The target was a polymerase nucleotidyl transferase domain-containing protein from Synechococcales, possibly shown here as only one domain of the full protein. Enzymes of this family transfer nucleotides onto other molecules.

Target sequence: MQHRFEAALQQRVQATLAAHALAGGGSEVWLFGSRARGDWDGLSDTDLLVVADGQDQADQMADALLDAGLGADVIALSRVRWQAMASSDSPHWRSIHRQARQLLSFGP

The site combined helices, strands and loops, and it was markedly acidic. Asp59, Asp63 and Asp67 lay on helices, Asp47 and Asp73 on strands, and Asp45 in a loop. Beside these charges was a greasier region made up of Ile75, Leu77, Pro91 and Trp93, with His92 among them and the polar loop residues Ser88, Asp89 and Ser90 at its edge. Arg81 was a rare positive charge in the site.

The binder was a minibinder of 76 residues, and it met the target mainly through its third and fourth helices.

Starting design: MRELLELIRRAMEGDFGRLYREAPRDLQDYVDSKLAKAVDDYAAARSRGEEDQVVARAERFFRLFGRILRRDRRLR

This design was the first baseline. Every structure and every shift in binding described here was computed, and none was confirmed by measurement.

The first mutant carried Asp26Gly, at the start of the binder's helix 3. Its predicted affinity was about the same, so the baseline stayed as it was. Asp26 had hydrogen-bonded to the target's Ser88 and rested against it. Glycine has no side chain to do either, but the backbones of Gly26 and its neighbor Arg25 now hydrogen-bonded to the target's Asp89. These new bonds may have made up for the lost one.

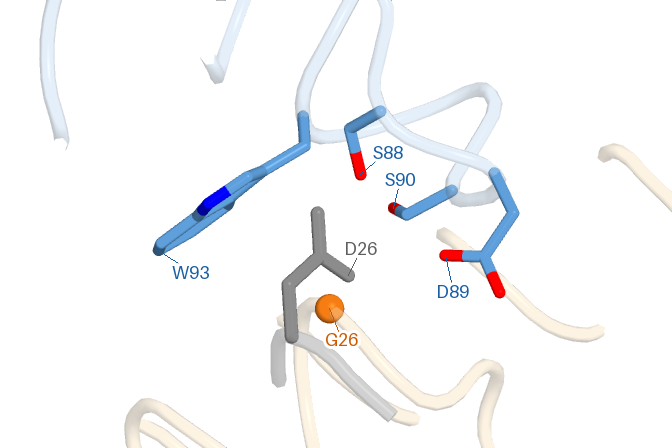
Close-up of Asp26Gly, with the old side chain in gray, the new residue in orange and the target's Ser88, Asp89, Ser90 and Trp93 in blue. Each close-up shows one of several predicted models, with close polar atoms joined by dashes; a bond that most other predictions lack is treated as absent in the text.

Next came Arg46Glu, farther along helix 3. The mutant was predicted to bind about as tightly as the baseline, which was kept. Neither the arginine nor the glutamate made a steady contact with the target, so even a full reversal of charge had little to act on here.

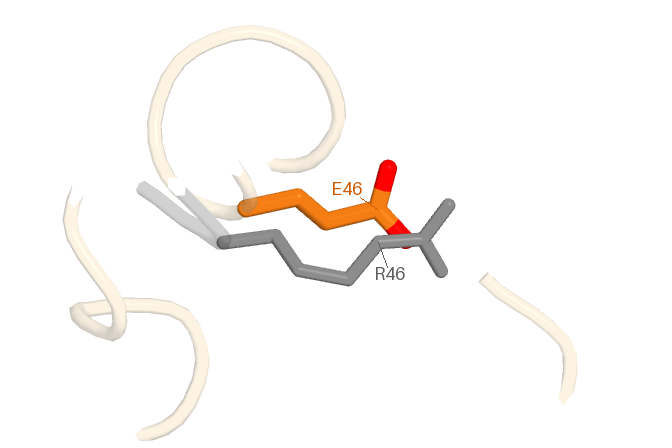
Close-up of Arg46Glu, with no target residue near enough to be drawn.

The following mutant had Leu27Val, on helix 3. It was a poorer predicted binder, and the baseline did not change. Leu27 had packed against the target's Ser90 and Trp93, while Val27 reached only Trp93. Valine is the smaller side chain, and the likely cost was lost contact at a greasy spot.

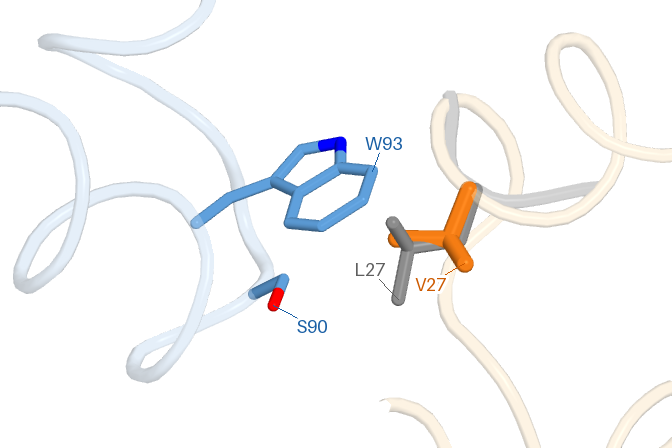
Close-up of Leu27Val, with the target's Ser90 and Trp93.

Arg71Glu was then tried near the end of helix 4. Predicted affinity hardly moved, and the baseline was retained. Both the arginine and the glutamate lay against the target's His92, so that contact survived the switch from positive to negative. Elsewhere, the binder's Tyr30 lost its packing on Trp93, with no clear effect on the prediction.

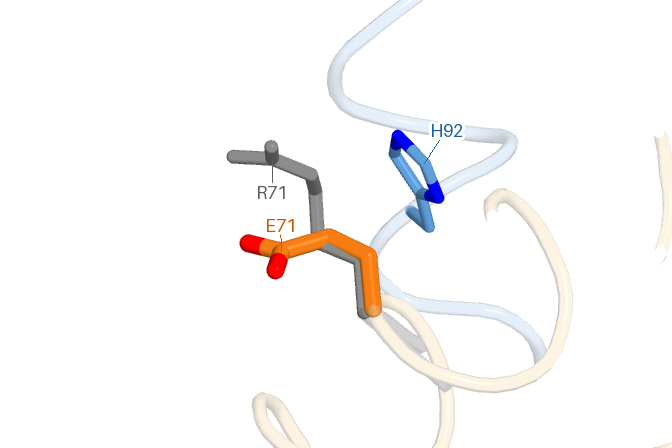
Close-up of Arg71Glu, with the target's His92.

Arg76Lys altered the binder's last residue, in the loop after helix 4. It was predicted to impair binding by a large margin, so the baseline stood. Arg76 had packed on the target's Pro91, and Lys76 made no steady contact at all. The positive charge was still there, which suggests that the arginine's larger, flatter end had mattered for covering the proline. The binder's Arg60 also lost its packing on Leu66.

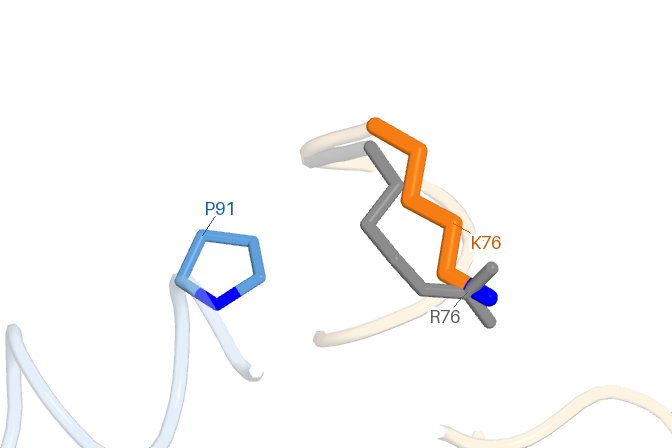
Close-up of Arg76Lys, with the target's Pro91.

Pro24Leu fell in the loop just before helix 3. This mutant was predicted to bind far more weakly, and it was not carried forward. Pro24 had sat against the target's Asp89 and Ser90. With leucine in its place, the model could not settle on a reliable arrangement of the complex, so there were no new contacts to interpret. One possible reason is that proline's rigid ring helped to hold the loop in shape.

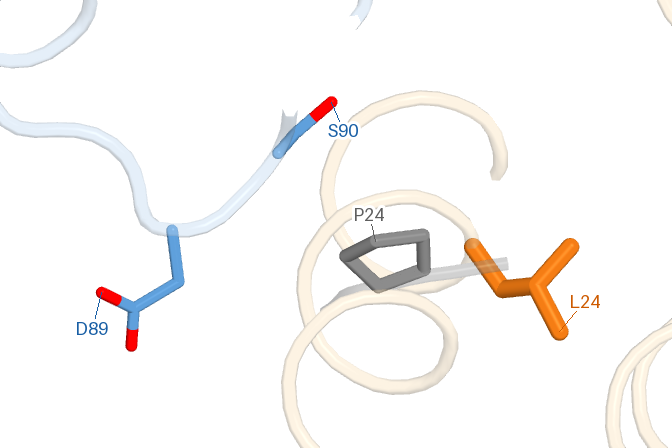
Close-up of Pro24Leu, with the target's Asp89 and Ser90.

The next edit was Lys34Glu, in the middle of helix 3. Predicted affinity was far lower, and the baseline remained in place. Lys34 had formed a salt bridge with the target's Asp59, whereas Glu34 put a second negative charge beside it. The glutamate did gain a salt bridge with Arg81, and the binder's Lys37 moved its own salt bridge from Asp63 to Asp59. Repulsion between Glu34 and Asp59 probably outweighed those gains.

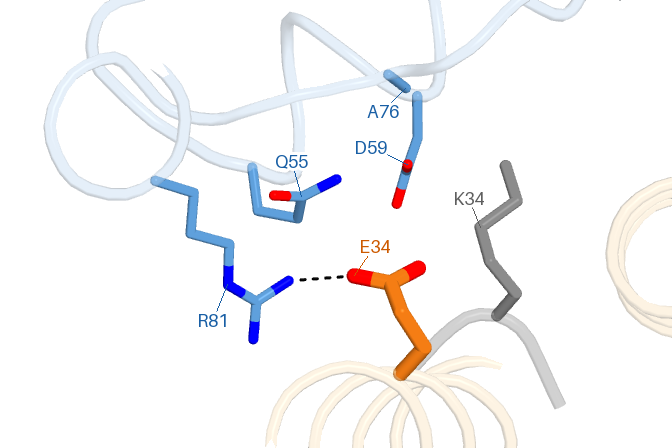
Close-up of Lys34Glu, with the target's Gln55, Asp59, Ala76 and Arg81.

Arg76Glu returned to the binder's final residue. The mutant was a poorer predicted binder than the baseline, which was kept. Like lysine before it, glutamate lost the packing on Pro91. The backbone hydrogen bond from the binder's Ile68 to His92 also disappeared. Lost cover over Pro91 fits both replacements, but the contacts do not show why lysine, which kept the charge, was predicted to do more harm than glutamate.

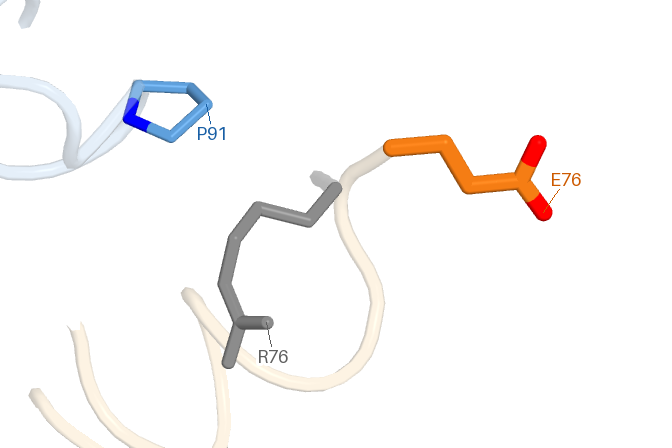
Close-up of Arg76Glu, with the target's Pro91.

Asp26Asn came back to the start of helix 3. It was predicted to weaken binding, so the baseline was unchanged. Asn26 gave up the hydrogen bond to Ser88 and made one to Trp93 instead. Arg60 lost its packing on Leu66, and the backbone bond from Ile68 to His92 was gone. Losing the Ser88 bond cannot be the whole explanation, because glycine lost it too without a clear predicted penalty. Glycine, however, came with new backbone bonds to Asp89, and asparagine did not.

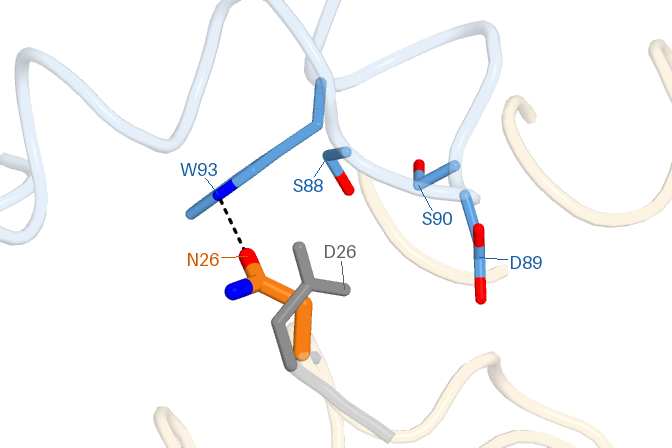
Close-up of Asp26Asn, with the target's Ser88, Asp89, Ser90 and Trp93.

Tyr30Phe removed a single hydroxyl group from helix 3. The mutant was predicted to bind more weakly, and the baseline held. Tyr30 had packed on Ile75, Leu77 and Trp93 while hydrogen-bonding to the backbone of Ala76. Phe30 kept only Leu77 from that set and added Arg81. Phenylalanine cannot make the side-chain hydrogen bond, which is the simplest reason for the predicted loss. Other contacts shifted as well: Lys37 lost its salt bridge with Asp63 and Arg67 lost its own with Asp45, while Arg60 gained one with Asp63.

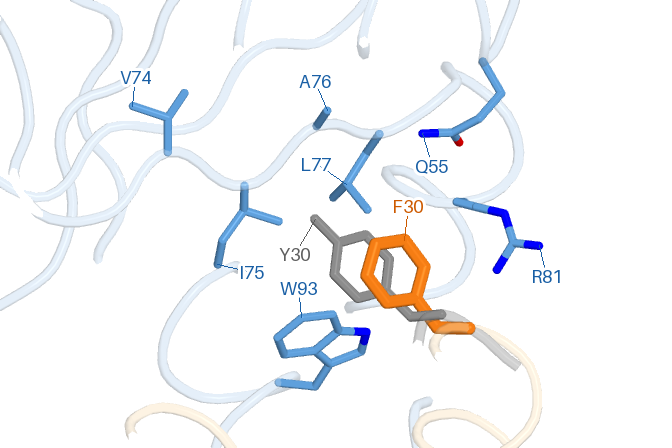
Close-up of Tyr30Phe, with the target's Gln55, Val74, Ile75, Ala76, Leu77, Arg81 and Trp93.

With Leu27Gln, a polar side chain took the place of the leucine on helix 3. Predicted affinity was lower, and the edit was dropped. Gln27 still touched Ser90 and Trp93, and it even gained a hydrogen bond to Ser90. The extra bond evidently did not pay for itself in the prediction, perhaps because a polar side chain is a poor partner for the large aromatic face of Trp93.

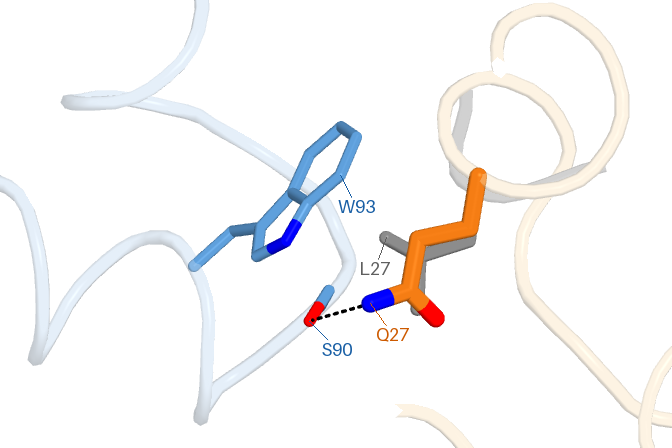
Close-up of Leu27Gln, with the target's Ser90 and Trp93.

Phe65Gln made a similar swap on helix 4. It too was predicted to impair binding, leaving the baseline as it was. Phe65 had packed on Trp93, one aromatic ring against another, and Gln65 made no steady contact with the target. The loss of that greasy aromatic contact is the likely cause.

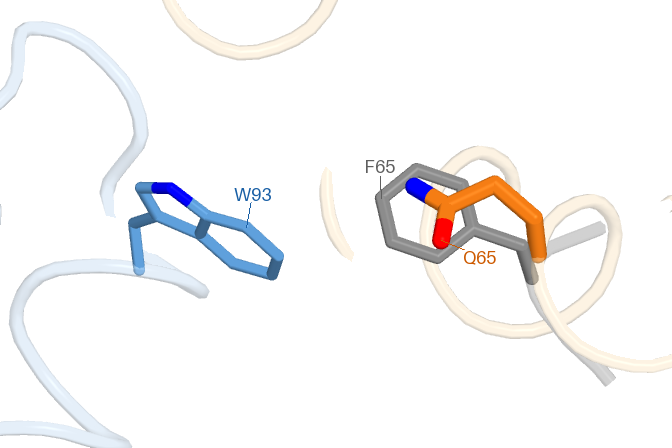
Close-up of Phe65Gln, with the target's Trp93.

Asp72Trp put the largest side chain of all near the end of helix 4. The mutant was a far poorer predicted binder, and the baseline was kept. Asp72 had hydrogen-bonded to Ser90 and to the backbone of His92, and had packed on Ser90, Pro91 and His92. With tryptophan there, the complex could not be modelled with any certainty, so its contacts cannot be compared. Tryptophan is much bulkier and has no carboxylate, so it was poorly suited to replace those bonds.

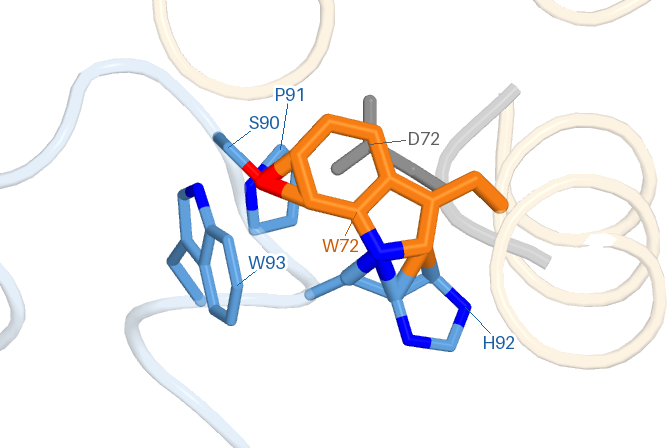
Close-up of Asp72Trp, with the target's Ser90, Pro91, His92 and Trp93.

Lys34Gln returned to the middle of helix 3. This mutant was a better predicted binder, and it became the new baseline. The salt bridge from Lys34 to Asp59 gave way to a hydrogen bond from Gln34 to the same residue. Tyr30 gained packing on Ala76 and Arg81 but lost Trp93, and Arg60 lost Leu66. Glutamine is neutral, so it avoided the repulsion that came with glutamate. Why it should also surpass lysine's salt bridge is not explained by the contacts.

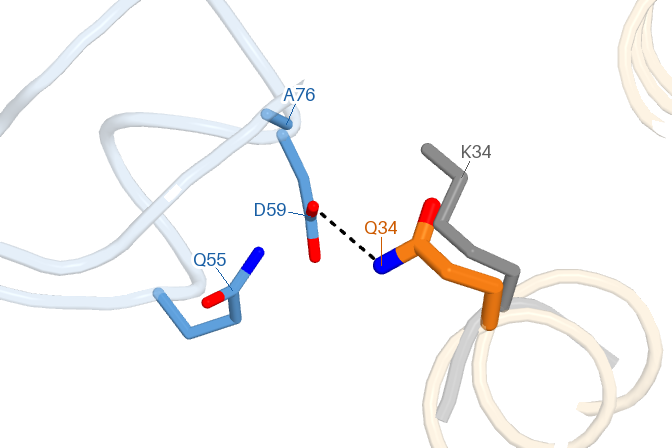
Close-up of Lys34Gln, with the target's Gln55, Asp59 and Ala76.

Arg71Glu was now made again, this time alongside Gln34. Predicted affinity was higher, and the baseline moved forward to carry both edits. In the Gln34 background, Arg71 had packed on His92 but had also stood close to the target's Arg37, another positive charge. Glu71 kept the packing and removed that clash of like charges, a plausible source of the gain. The same edit had made little difference when Lys34 was present, so its predicted benefit may depend on the background.

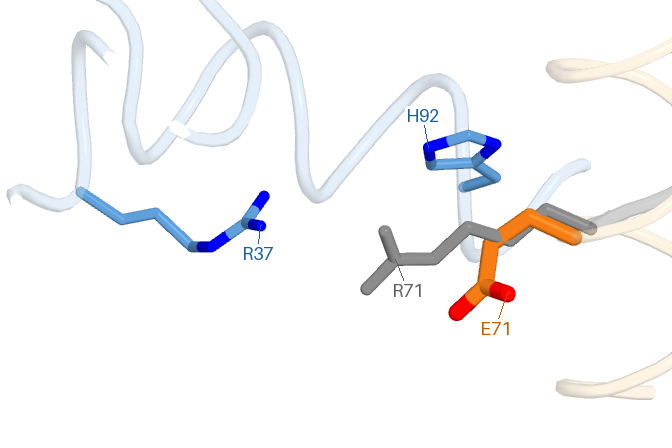
Close-up of Arg71Glu in the Gln34 background, with the target's Arg37 and His92.

Lys37Arg exchanged one positive side chain for another on helix 3. The mutant was predicted to bind less tightly, so the baseline stayed. Arg37 of the binder kept the packing on Asp59 and the salt bridge with Asp63, and it added a salt bridge with Asp59. Meanwhile, the binder's Arg60 lost its hydrogen bond to the backbone of Ala72. That loss may have contributed, but the contacts at position 37 itself looked richer and do not account for the result.

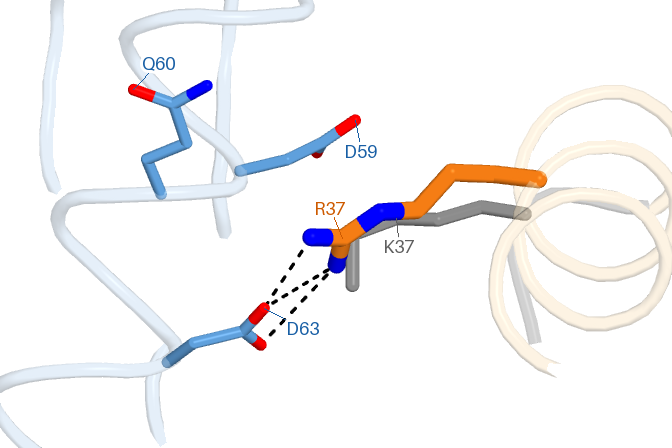
Close-up of Lys37Arg, with the target's Asp59, Gln60 and Asp63.

Arg57Lys was the opposite exchange, on helix 4. It was likewise a poorer predicted binder, and it was not adopted. Lys57 preserved the salt bridges with Asp63 and Asp67 but lost the arginine's packing on Asp63 and Leu66. Since the charge pairing survived, the smaller contact surface of lysine is the likelier reason.

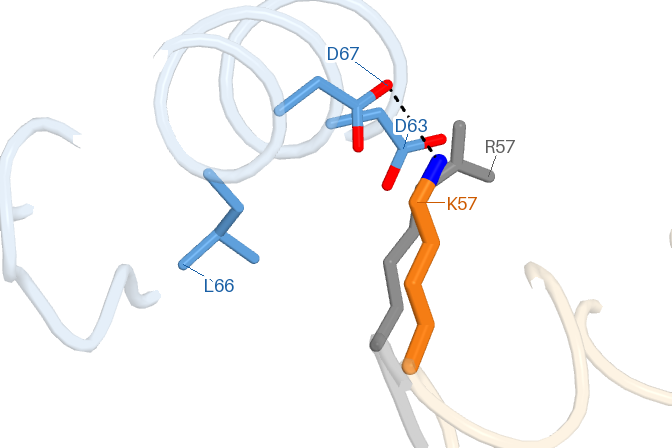
Close-up of Arg57Lys, with the target's Asp63, Leu66 and Asp67.

Phe65Tyr added a hydroxyl group to the aromatic ring on helix 4. Binding was predicted to be weaker, and the baseline was left alone. Tyr65 still packed on Trp93, but the binder's Ser33 lost its hydrogen bond to Arg81. The added polarity may have suited this greasy contact less well than a plain phenylalanine ring.

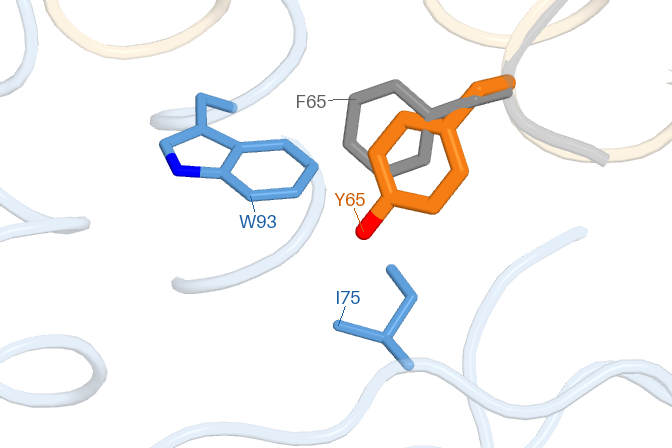
Close-up of Phe65Tyr, with the target's Ile75 and Trp93.

The best design overall was therefore the one carrying Lys34Gln and Arg71Glu, and its predicted affinity was far higher than that of the starting design.

Final design: MRELLELIRRAMEGDFGRLYREAPRDLQDYVDSQLAKAVDDYAAARSRGEEDQVVARAERFFRLFGRILREDRRLR

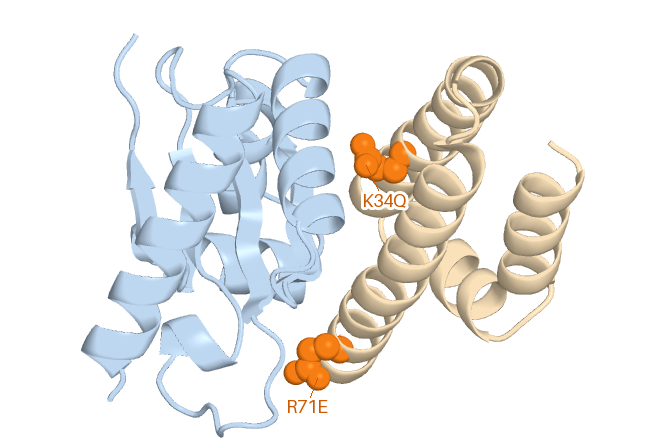
The whole final complex, with the target in pale blue, the binder in pale orange and the two changed side chains, Gln34 and Glu71, as orange spheres.

Taken together, the predictions favored a binder that answered the target's two surfaces in different ways. Around Trp93, they favored greasy side chains of the right size: leucine at position 27 rather than valine or glutamine, and phenylalanine at 65 rather than glutamine or tyrosine. Position 30 called for an aromatic ring with a hydroxyl, since tyrosine could pack and also hydrogen-bond to the backbone of Ala76.

Against the acidic helix, positive charge helped, but the kind of side chain mattered as well. Arginine was favored at 57, where it paired with Asp63 and Asp67 and also covered Leu66, while lysine was favored at 37. At 34, facing Asp59, neutral glutamine was predicted to be best, lysine came next, and glutamate was to be avoided. In the final model, Arg60, Arg63 and Arg67 also formed salt bridges with the target's acidic strand and loop residues, though no replacement was tried at those positions.

At the far edge, the predictions favored keeping Pro24 beside Asp89 and Ser90, Asp72 for its hydrogen bonds to Ser90 and His92, and Arg76 over Pro91. Leucine at 24 and tryptophan at 72 were the replacements to avoid, although only one was tried at each. Glutamate at 71 was harmless or helpful, depending on the residue at 34. Position 26 accepted aspartate or glycine but not asparagine, and position 46, away from the target, appeared free to vary.